Mutating a nanobody against a RelE/ParE family toxin

The target was a RelE/ParE family toxin from a type II toxin-antitoxin system of Pseudomonadota. The site was a mostly helical surface, with exposed hydrophobic side chains among charged ones.

Target sequence: MKPLVRHERADRDVLEAIEYYLQNAPEVTLAFIDSLEQTYHNIQRRPGAGSPRYAHELNLPGLRFWRCKRFPYMVFYVETTDQINIWRVLHGSRDIPAWLVDEA

Starting nanobody: QGQLVESGGGLVQPGGSLRLSCADAGDISRIIFMAWYRQAPGKERELVARISKKGNTNYADFVKGRFTISRDNAKSTLYLQMNSLKPEDTAMYYCARFDFGTTTLLKPYWGQGTRVTVSA

Predicted starting complex, target first:
Amino acid sequence: MKPLVRHERADRDVLEAIEYYLQNAPEVTLAFIDSLEQTYHNIQRRPGAGSPRYAHELNLPGLRFWRCKRFPYMVFYVETTDQINIWRVLHGSRDIPAWLVDEA
Amino acid sequence: QGQLVESGGGLVQPGGSLRLSCADAGDISRIIFMAWYRQAPGKERELVARISKKGNTNYADFVKGRFTISRDNAKSTLYLQMNSLKPEDTAMYYCARFDFGTTTLLKPYWGQGTRVTVSA
């Protein structure tokens, strides 16, 4: 399996999601973290199985996403020759094209 | 090594107060949240309070407003202010820190604990 590398921006996205759940539904926060961890493992095992739905629209060849089980979050990633890069972790209600091009 | 060092435990009468401290020399940028747990003899370790990186707090139901978790980022110290203590609060109290891991999302670090005894 290729190494999975999380971008700093993706970790900031995750921290914001965790803050949301700790404030609004603290009892499900660990379940969210577990769901996200499983999603990262699924991507690492089968990077080609994620959806390429936004790749053409944004002119980002290789962009895929995988949806978290039970939680409305999408994990966006790109596979390169040497590694899998987790790029963003976004709530499915976001304007995905706008949020994917938002640079820090 | 994310070593956590608790202090402030001791013997106190029912209705009294204690302030627990947890010194943390680790890299603050990696923290997701910190917490206090406790373990009474013969029982499993249980959550007392949690604080997120941005300061959002959660408490176990048994706390009922008696305890307050806080963190002083300048001193890299986590606190638990414990008021209106009851004999049922007698336990070993543990500081915990939950970071972004390199191979896992969540990586826990635990202190060695500080003892709190509430005796009539």
């Amino acid at each position: 399996m290729k190494p999975l590398v999380r971008h700093e921006r993706a970790d900031r996205d995750v921290l914001e999601a965790i803050e949301y759940y700790l404030q609004n539904a603290p009892e499900v926060t660990l379940a969210f973290i577990d769901s996200l961890e499983q999603t990262y493992h699924n991507i690492q095992r089968r990077p080609g199985a994620g959806s390429p739905r936004y790749a053409h629209e944004l002119n980002l060849p290789g962009l895929r996403f995988w949806r978290c089980k039970r939680f409305p979050y999408m994990v966006f990633y790109v596979e390169t020759t040497d590694q899998i890069n987790i790029w963003r972790v976004l709530h499915g209600s976001r304007d995905i094209p706008a949020w994917l091009v938002d640079e820090a | 090594q994310g070593q956590l060092v608790e202090s402030g435990g001791g013997l106190v009468q029912p209705g009294g107060s204690l302030r627990l401290s947890c010194a943390d020399a680790g890299d603050i940028s990696r923290i997701i949240f910190m917490a206090w747990y406790r373990q009474a003899p013969g029982k499993e370790r249980e959550l007392v309070a949690r604080i997120s990186k941005k300061g959002n707090t959660n408490y176990a139901d048994f706390v009922k407003g008696r305890f307050t978790i806080s963190r002083d980022n300048a001193k890299s110290t986590l606190y638990l202010q414990m008021n209106s203590l009851k004999p049922e609060d007698t336990a070993m109290y543990y500081c915990a820190r939950f970071d972004f891991g390199t191979t896992t999302l969540l990586k826990p670090y635990w202190g060695q604990g500080t003892r709190v005894t509430v005796s009539a």

All structures and binding effects here were computed, not measured. Nanobody numbering is sequential along the chain, and mutations were carried forward only where stated.

1. Arg50 to Val changed a CDR2 residue that lay against target Leu22. The variant scored above the starting design and became the current lead. Valine kept that contact, while binder Phe33 gained target Ile18 and Thr29, and binder Leu47 reached target Pro26. Removing a long, charged side chain probably let these largely hydrophobic surfaces meet.

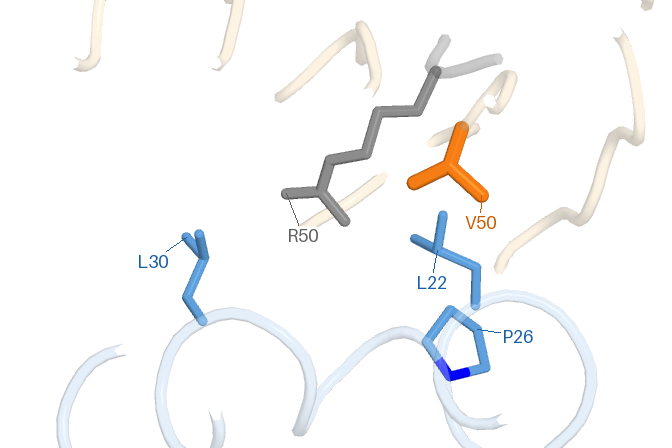
Arg50 to Val near target Leu22, Pro26 and Leu30, with the old side chain gray, the new one orange and target residues blue. Dashes in these pictures mark polar contacts in a single prediction; the text counts only contacts that most of the models share.

2. Asn58 to Tyr replaced a CDR2 amide that touched target Pro26 and hydrogen-bonded to the target backbone at Leu22 and Gln23. This was expected to hurt badly. Tyrosine kept only the Pro26 contact, suggesting that a ring could not make up for those bonds.

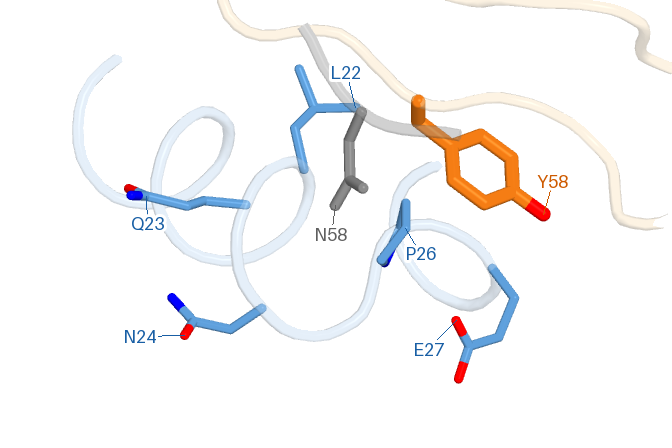
Asn58 to Tyr beside target Leu22, Gln23 and Pro26.

3. Val50 to Met lengthened the side chain resting on target Leu22. It scored about level with the current lead. Methionine also reached target Leu30, but binder Ile32 and Phe33 left target Ile18, so gains and losses may have cancelled.

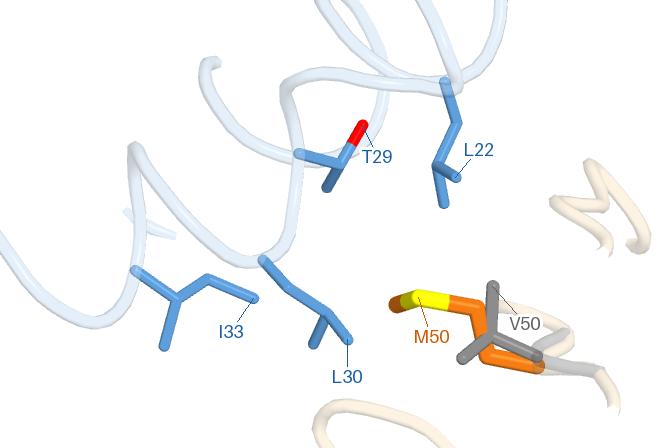
Val50 to Met near target Leu22 and Leu30, with the old binder laid onto the new pose.

4. Phe98 to Tyr added a hydroxyl to a CDR3 ring touching target Leu30. The result scored below the current lead. Unchanged contacts left this unexplained, though a polar group may be costly beside leucine.

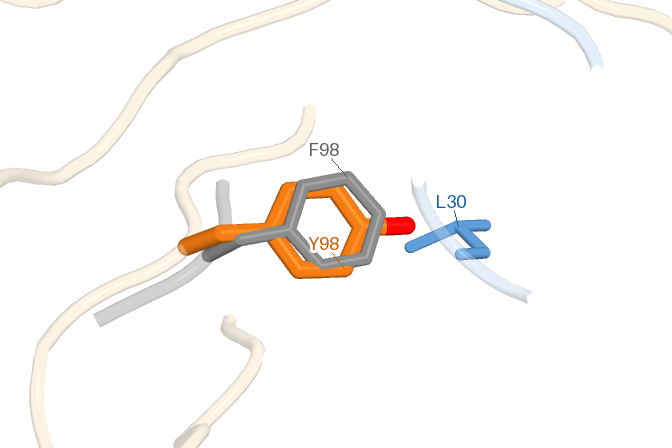
Phe98 to Tyr beside target Leu30.

5. Leu105 to Asn altered a CDR3 residue nestled among target Arg6, Leu36, Glu37 and Tyr40, with its backbone hydrogen-bonded to Glu37. It scored far below the current lead. Asparagine only grazed Glu37 and the nanobody shifted, as though it had lost a hydrophobic anchor.

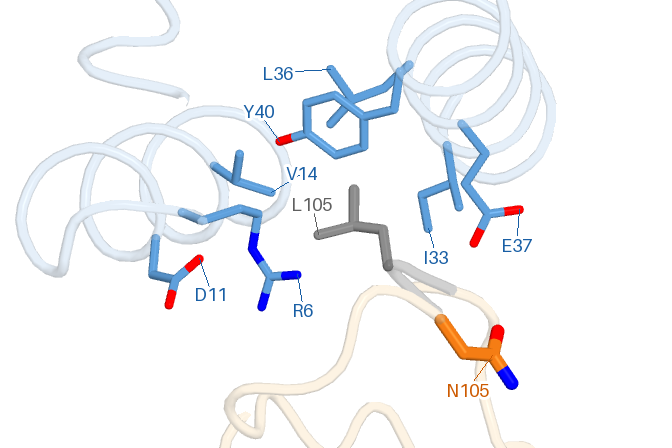
Leu105 to Asn among target Arg6, Leu36, Glu37 and Tyr40.

6. Ile31 to Val trimmed a CDR1 residue with no stable target contact. It was expected to make little difference. Valine made no lasting contact either, so the missing methyl group probably mattered little.

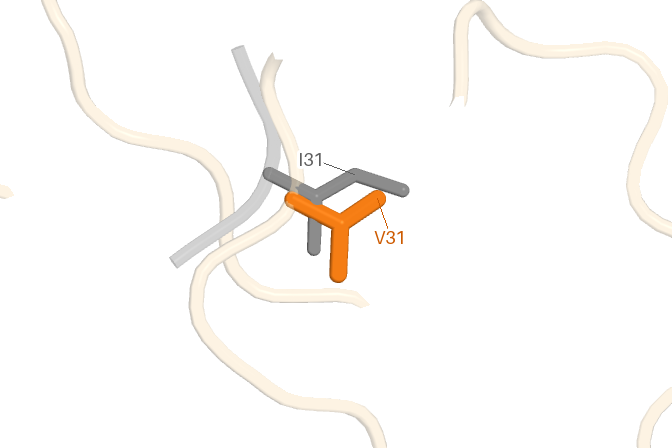
Ile31 to Val, with no target residue close enough to draw.

7. Phe100 to Leu removed a CDR3 ring lying against target Asp11 and Leu15. This was expected to help, and it joined the current lead. Leucine touched only Asp11, so no added contact explained the gain. A smaller side chain may have fitted more easily beside the carboxylate.

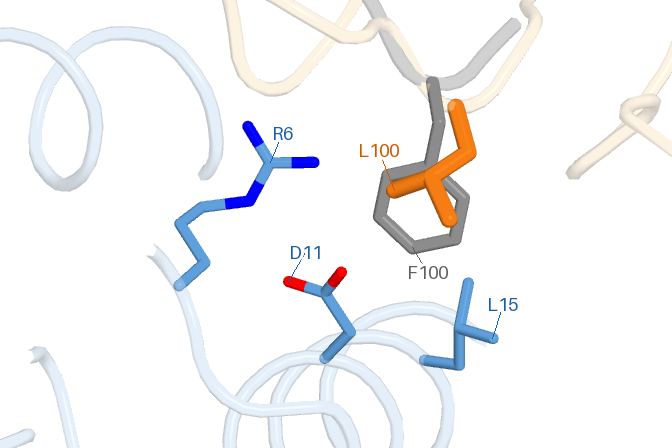
Phe100 to Leu near target Arg6, Asp11 and Leu15.

8. Thr104 to Arg changed a CDR3 residue whose backbone hydrogen-bonded to target Arg6. The variant scored much like the current lead. Arginine formed a salt bridge with target Glu37, perhaps offset by loss of the Arg6 bond and of binder Leu100's contact with target Asp11.

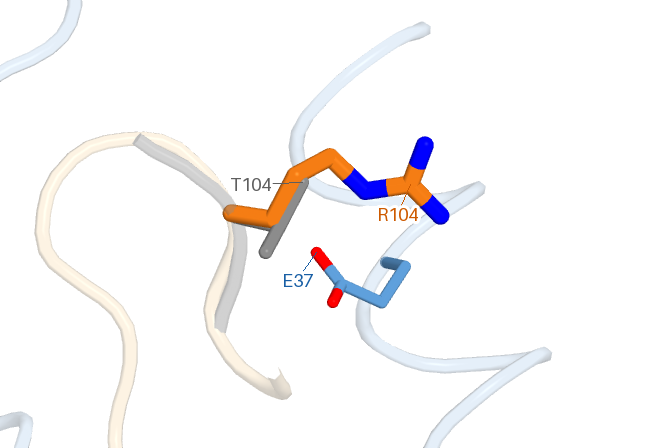
Thr104 to Arg beside target Glu37.

9. Ile32 to Phe came with Ser52 to Tyr. The CDR1 isoleucine had touched target Leu15 and Ile18, and the CDR2 serine had hydrogen-bonded to target Glu19. Together they scored far below the current lead. Phenylalanine kept both contacts, while tyrosine leaned on target Glu19 and Leu22 without the hydrogen bond, and binder Asn58 lost its bond to target Gln23. Bulk at either position could have disturbed this polar network.

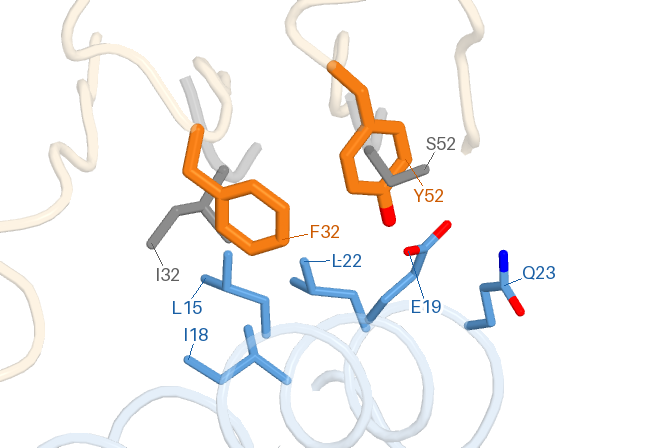
Ile32 to Phe and Ser52 to Tyr near target Leu15, Ile18, Glu19 and Leu22.

10. Ser52 to Asp and Thr104 to Ile replaced residues hydrogen-bonded to target Glu19 and Arg6, respectively. The pair was expected to hurt. Both bonds disappeared, as did binder Asn56's bond to Glu19, although binder Lys54 gained a salt bridge there. Repulsion between aspartate and Glu19 was plausible, but neither mutation was tested alone.

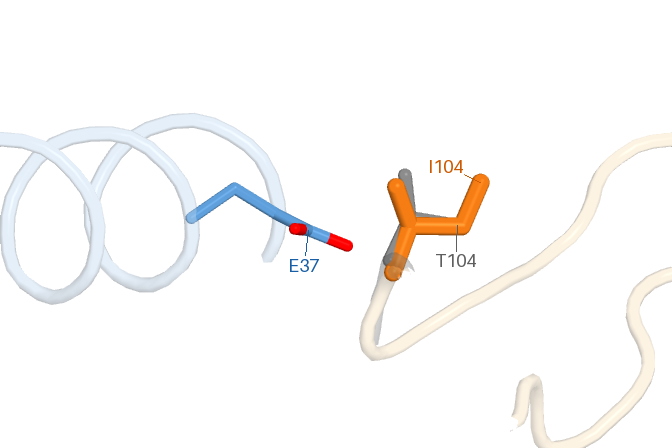
Thr104 to Ile beside target Glu37.

11. Asn58 to Leu swapped the amide bonded to the target backbone at Leu22 and Gln23 for a similarly sized hydrocarbon. It scored far below the current lead. Like tyrosine, leucine touched target Pro26 but lost both bonds, pointing to hydrogen bonding rather than size as the requirement.

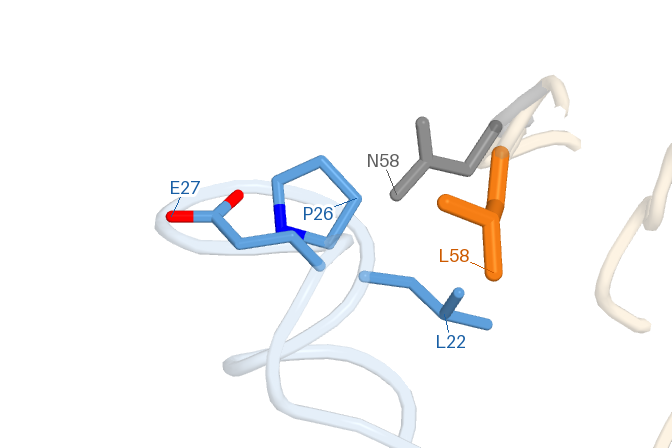
Asn58 to Leu near target Leu22, Pro26 and Glu27, with the old binder laid onto the new pose.

12. Gly101 to Trp put a large ring where the CDR3 backbone hydrogen-bonded to target Arg6. This was expected to hurt greatly. That bond survived, but binder Thr104 lost its own to Arg6, and the ring found nothing to rest on. The loop may have needed glycine's small size or flexibility.

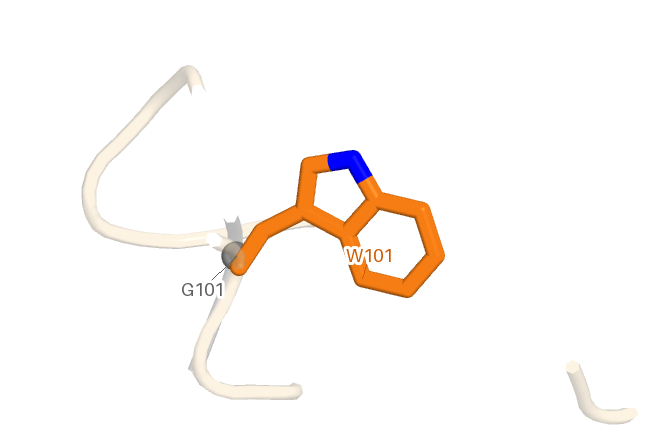
Gly101 to Trp, with no target residue near enough to show.

13. Ile28 to Thr and Ile31 to Val changed CDR1 residues that made no lasting target contact. The combination scored above the current lead and replaced it. Neither new residue engaged the target, and binder Arg30 moved near the like-charged target Arg6, so the contacts offered no explanation. Valine's neutrality in trial 6 hinted at a role for threonine, alone or in combination.

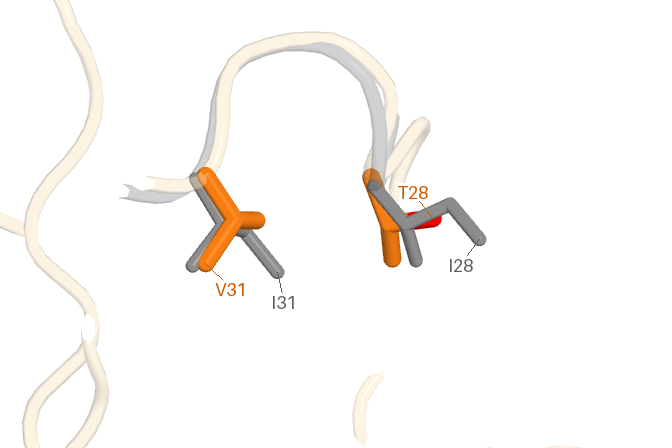
Ile28 to Thr and Ile31 to Val, with no target residue within drawing range.

14. Phe33 to Tyr was paired with Leu105 to Asp. The CDR1 ring had covered target Ile18, Leu22 and Thr29, and the leucine had touched target Arg6, Val14, Leu36 and Glu37. The pair scored far below the current lead. Tyrosine kept the ring's contacts and added target Ile33, whereas aspartate lost the leucine's packing and sat near negatively charged Glu37. Trial 5 made aspartate the likelier cause, without clearing tyrosine.

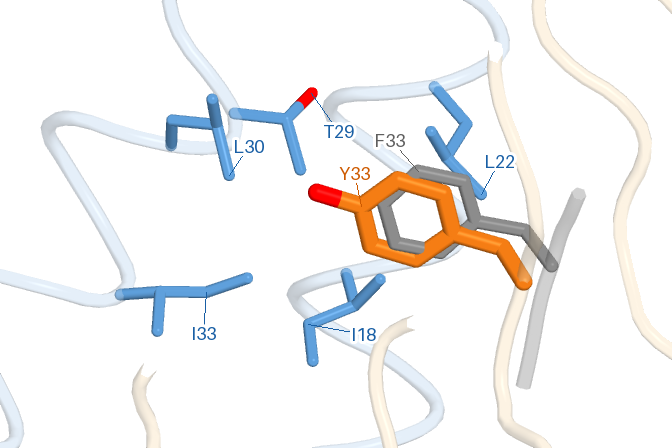
Phe33 to Tyr among target Ile18, Leu22, Thr29 and Ile33.

15. Thr104 to Arg was tried on the updated lead, where threonine's backbone still bonded to target Arg6. It was expected neither to help nor to hurt. Arginine kept that bond this time, without a salt bridge, suggesting that the side chain contributed little.

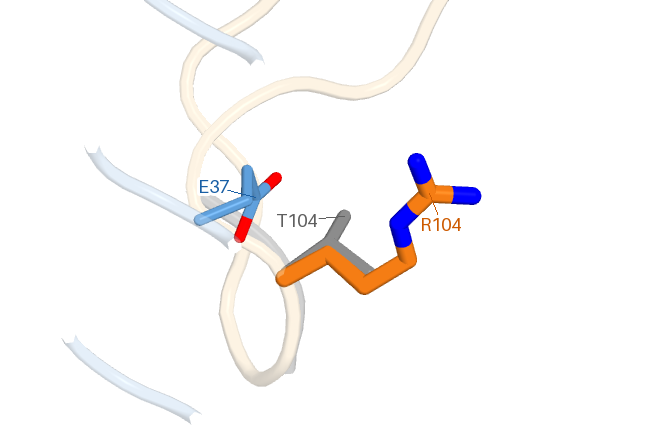
Thr104 to Arg near target Glu37.

16. Phe33 to Arg replaced the ring covering target Ile18, Leu22 and Thr29. It scored far below the current lead. The complex could not be modelled with confidence, leaving the new contacts unknown, but a charge probably suited this largely hydrophobic patch poorly.

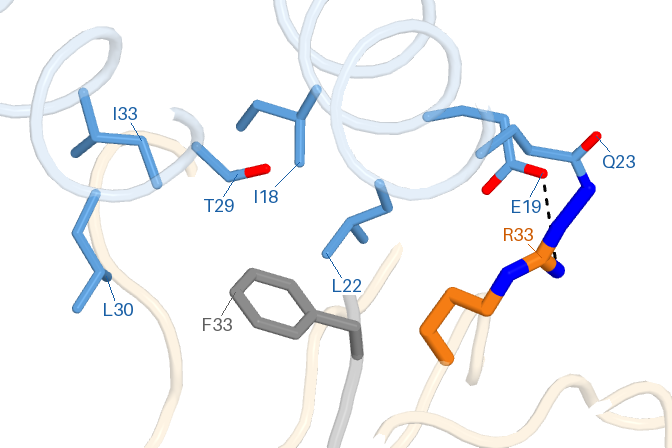
Phe33 to Arg with target Ile18, Leu22 and Thr29.

17. Thr57 to Ser came with Leu106 to Asp. The CDR2 threonine had no stable target contact, while the CDR3 leucine touched target Ile33 and bonded through its backbone to target Glu37. Together they were expected to hurt severely. Neither new residue held onto the target. Trading hydrophobic packing for a negative charge near Glu37 seemed the likelier cause, though it was not isolated.

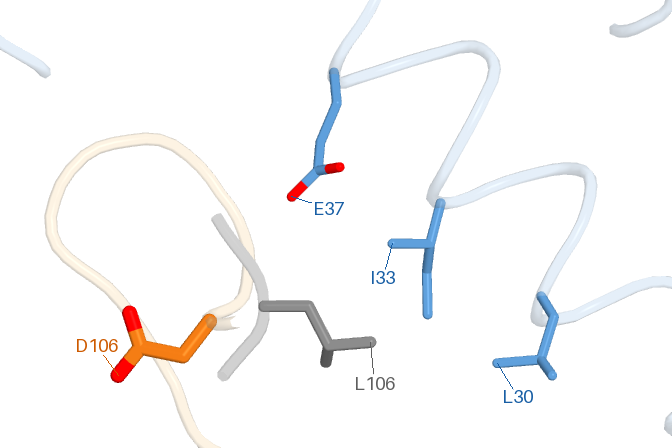
Leu106 to Asp near target Leu30, Ile33 and Glu37.

18. Ile32 to Val shortened the residue touching target Leu15 and Ile18, and Ser52 to Lys replaced a hydrogen-bond donor to target Glu19. This variant scored far below the current lead. Lysine formed a salt bridge with Glu19, but binder Asn56 lost its bond there and valine no longer reached Ile18. Either loss may have outweighed the new charge pair.

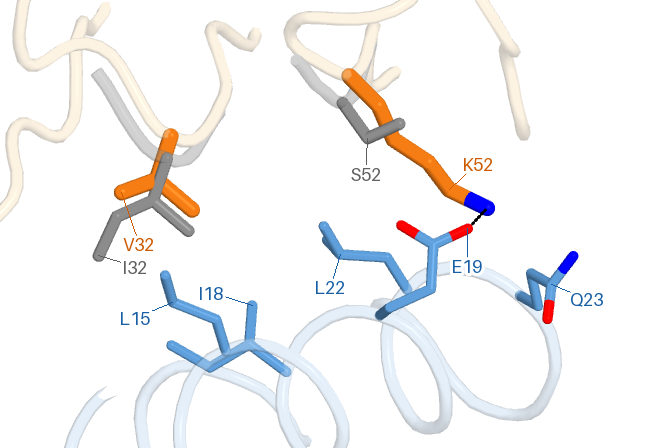
Ser52 to Lys and Ile32 to Val near target Leu15, Ile18, Glu19 and Leu22.

The best design came from trial 13 and scored far above the start. It carried Ile28 to Thr, Ile31 to Val, Arg50 to Val and Phe100 to Leu.

Final nanobody: QGQLVESGGGLVQPGGSLRLSCADAGDTSRVIFMAWYRQAPGKERELVAVISKKGNTNYADFVKGRFTISRDNAKSTLYLQMNSLKPEDTAMYYCARFDLGTTTLLKPYWGQGTRVTVSA

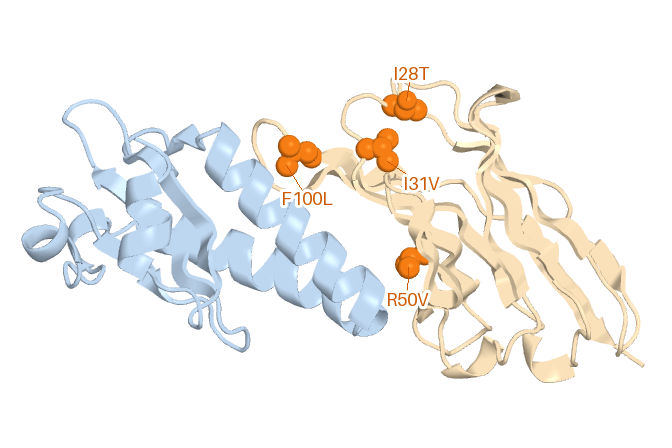
The final complex, with the target pale blue, the binder pale orange and side chains that differ from the start as orange spheres.

Overall, the predictions favored hydrophobic binder residues over the target's helices: Ile32 and Phe33 on target Ile18, framework Leu47 on target Pro26, valine or methionine at binder position 50 on target Leu22, and Phe98 on target Leu30. Binder Leu105 and Leu106 covered target Val14, Ile33 and Leu36, and leucine was preferred to phenylalanine at binder position 100.

Around that packing, they favored small polar binder residues, with Ser52 and Asn56 bonding to target Glu19 and Asn58 to the target backbone. The backbones of binder Gly101 and Thr104 held target Arg6, and arginine was tolerated at 104. On the binder, the predictions argued against charge at 33, a hydroxyl at 98, polar residues at 105, bulk at 101 and losing the amide at 58. Paired mutations also cast doubt on large or charged residues at 52 and an acid at 106. No variant that added a salt bridge scored above the current lead.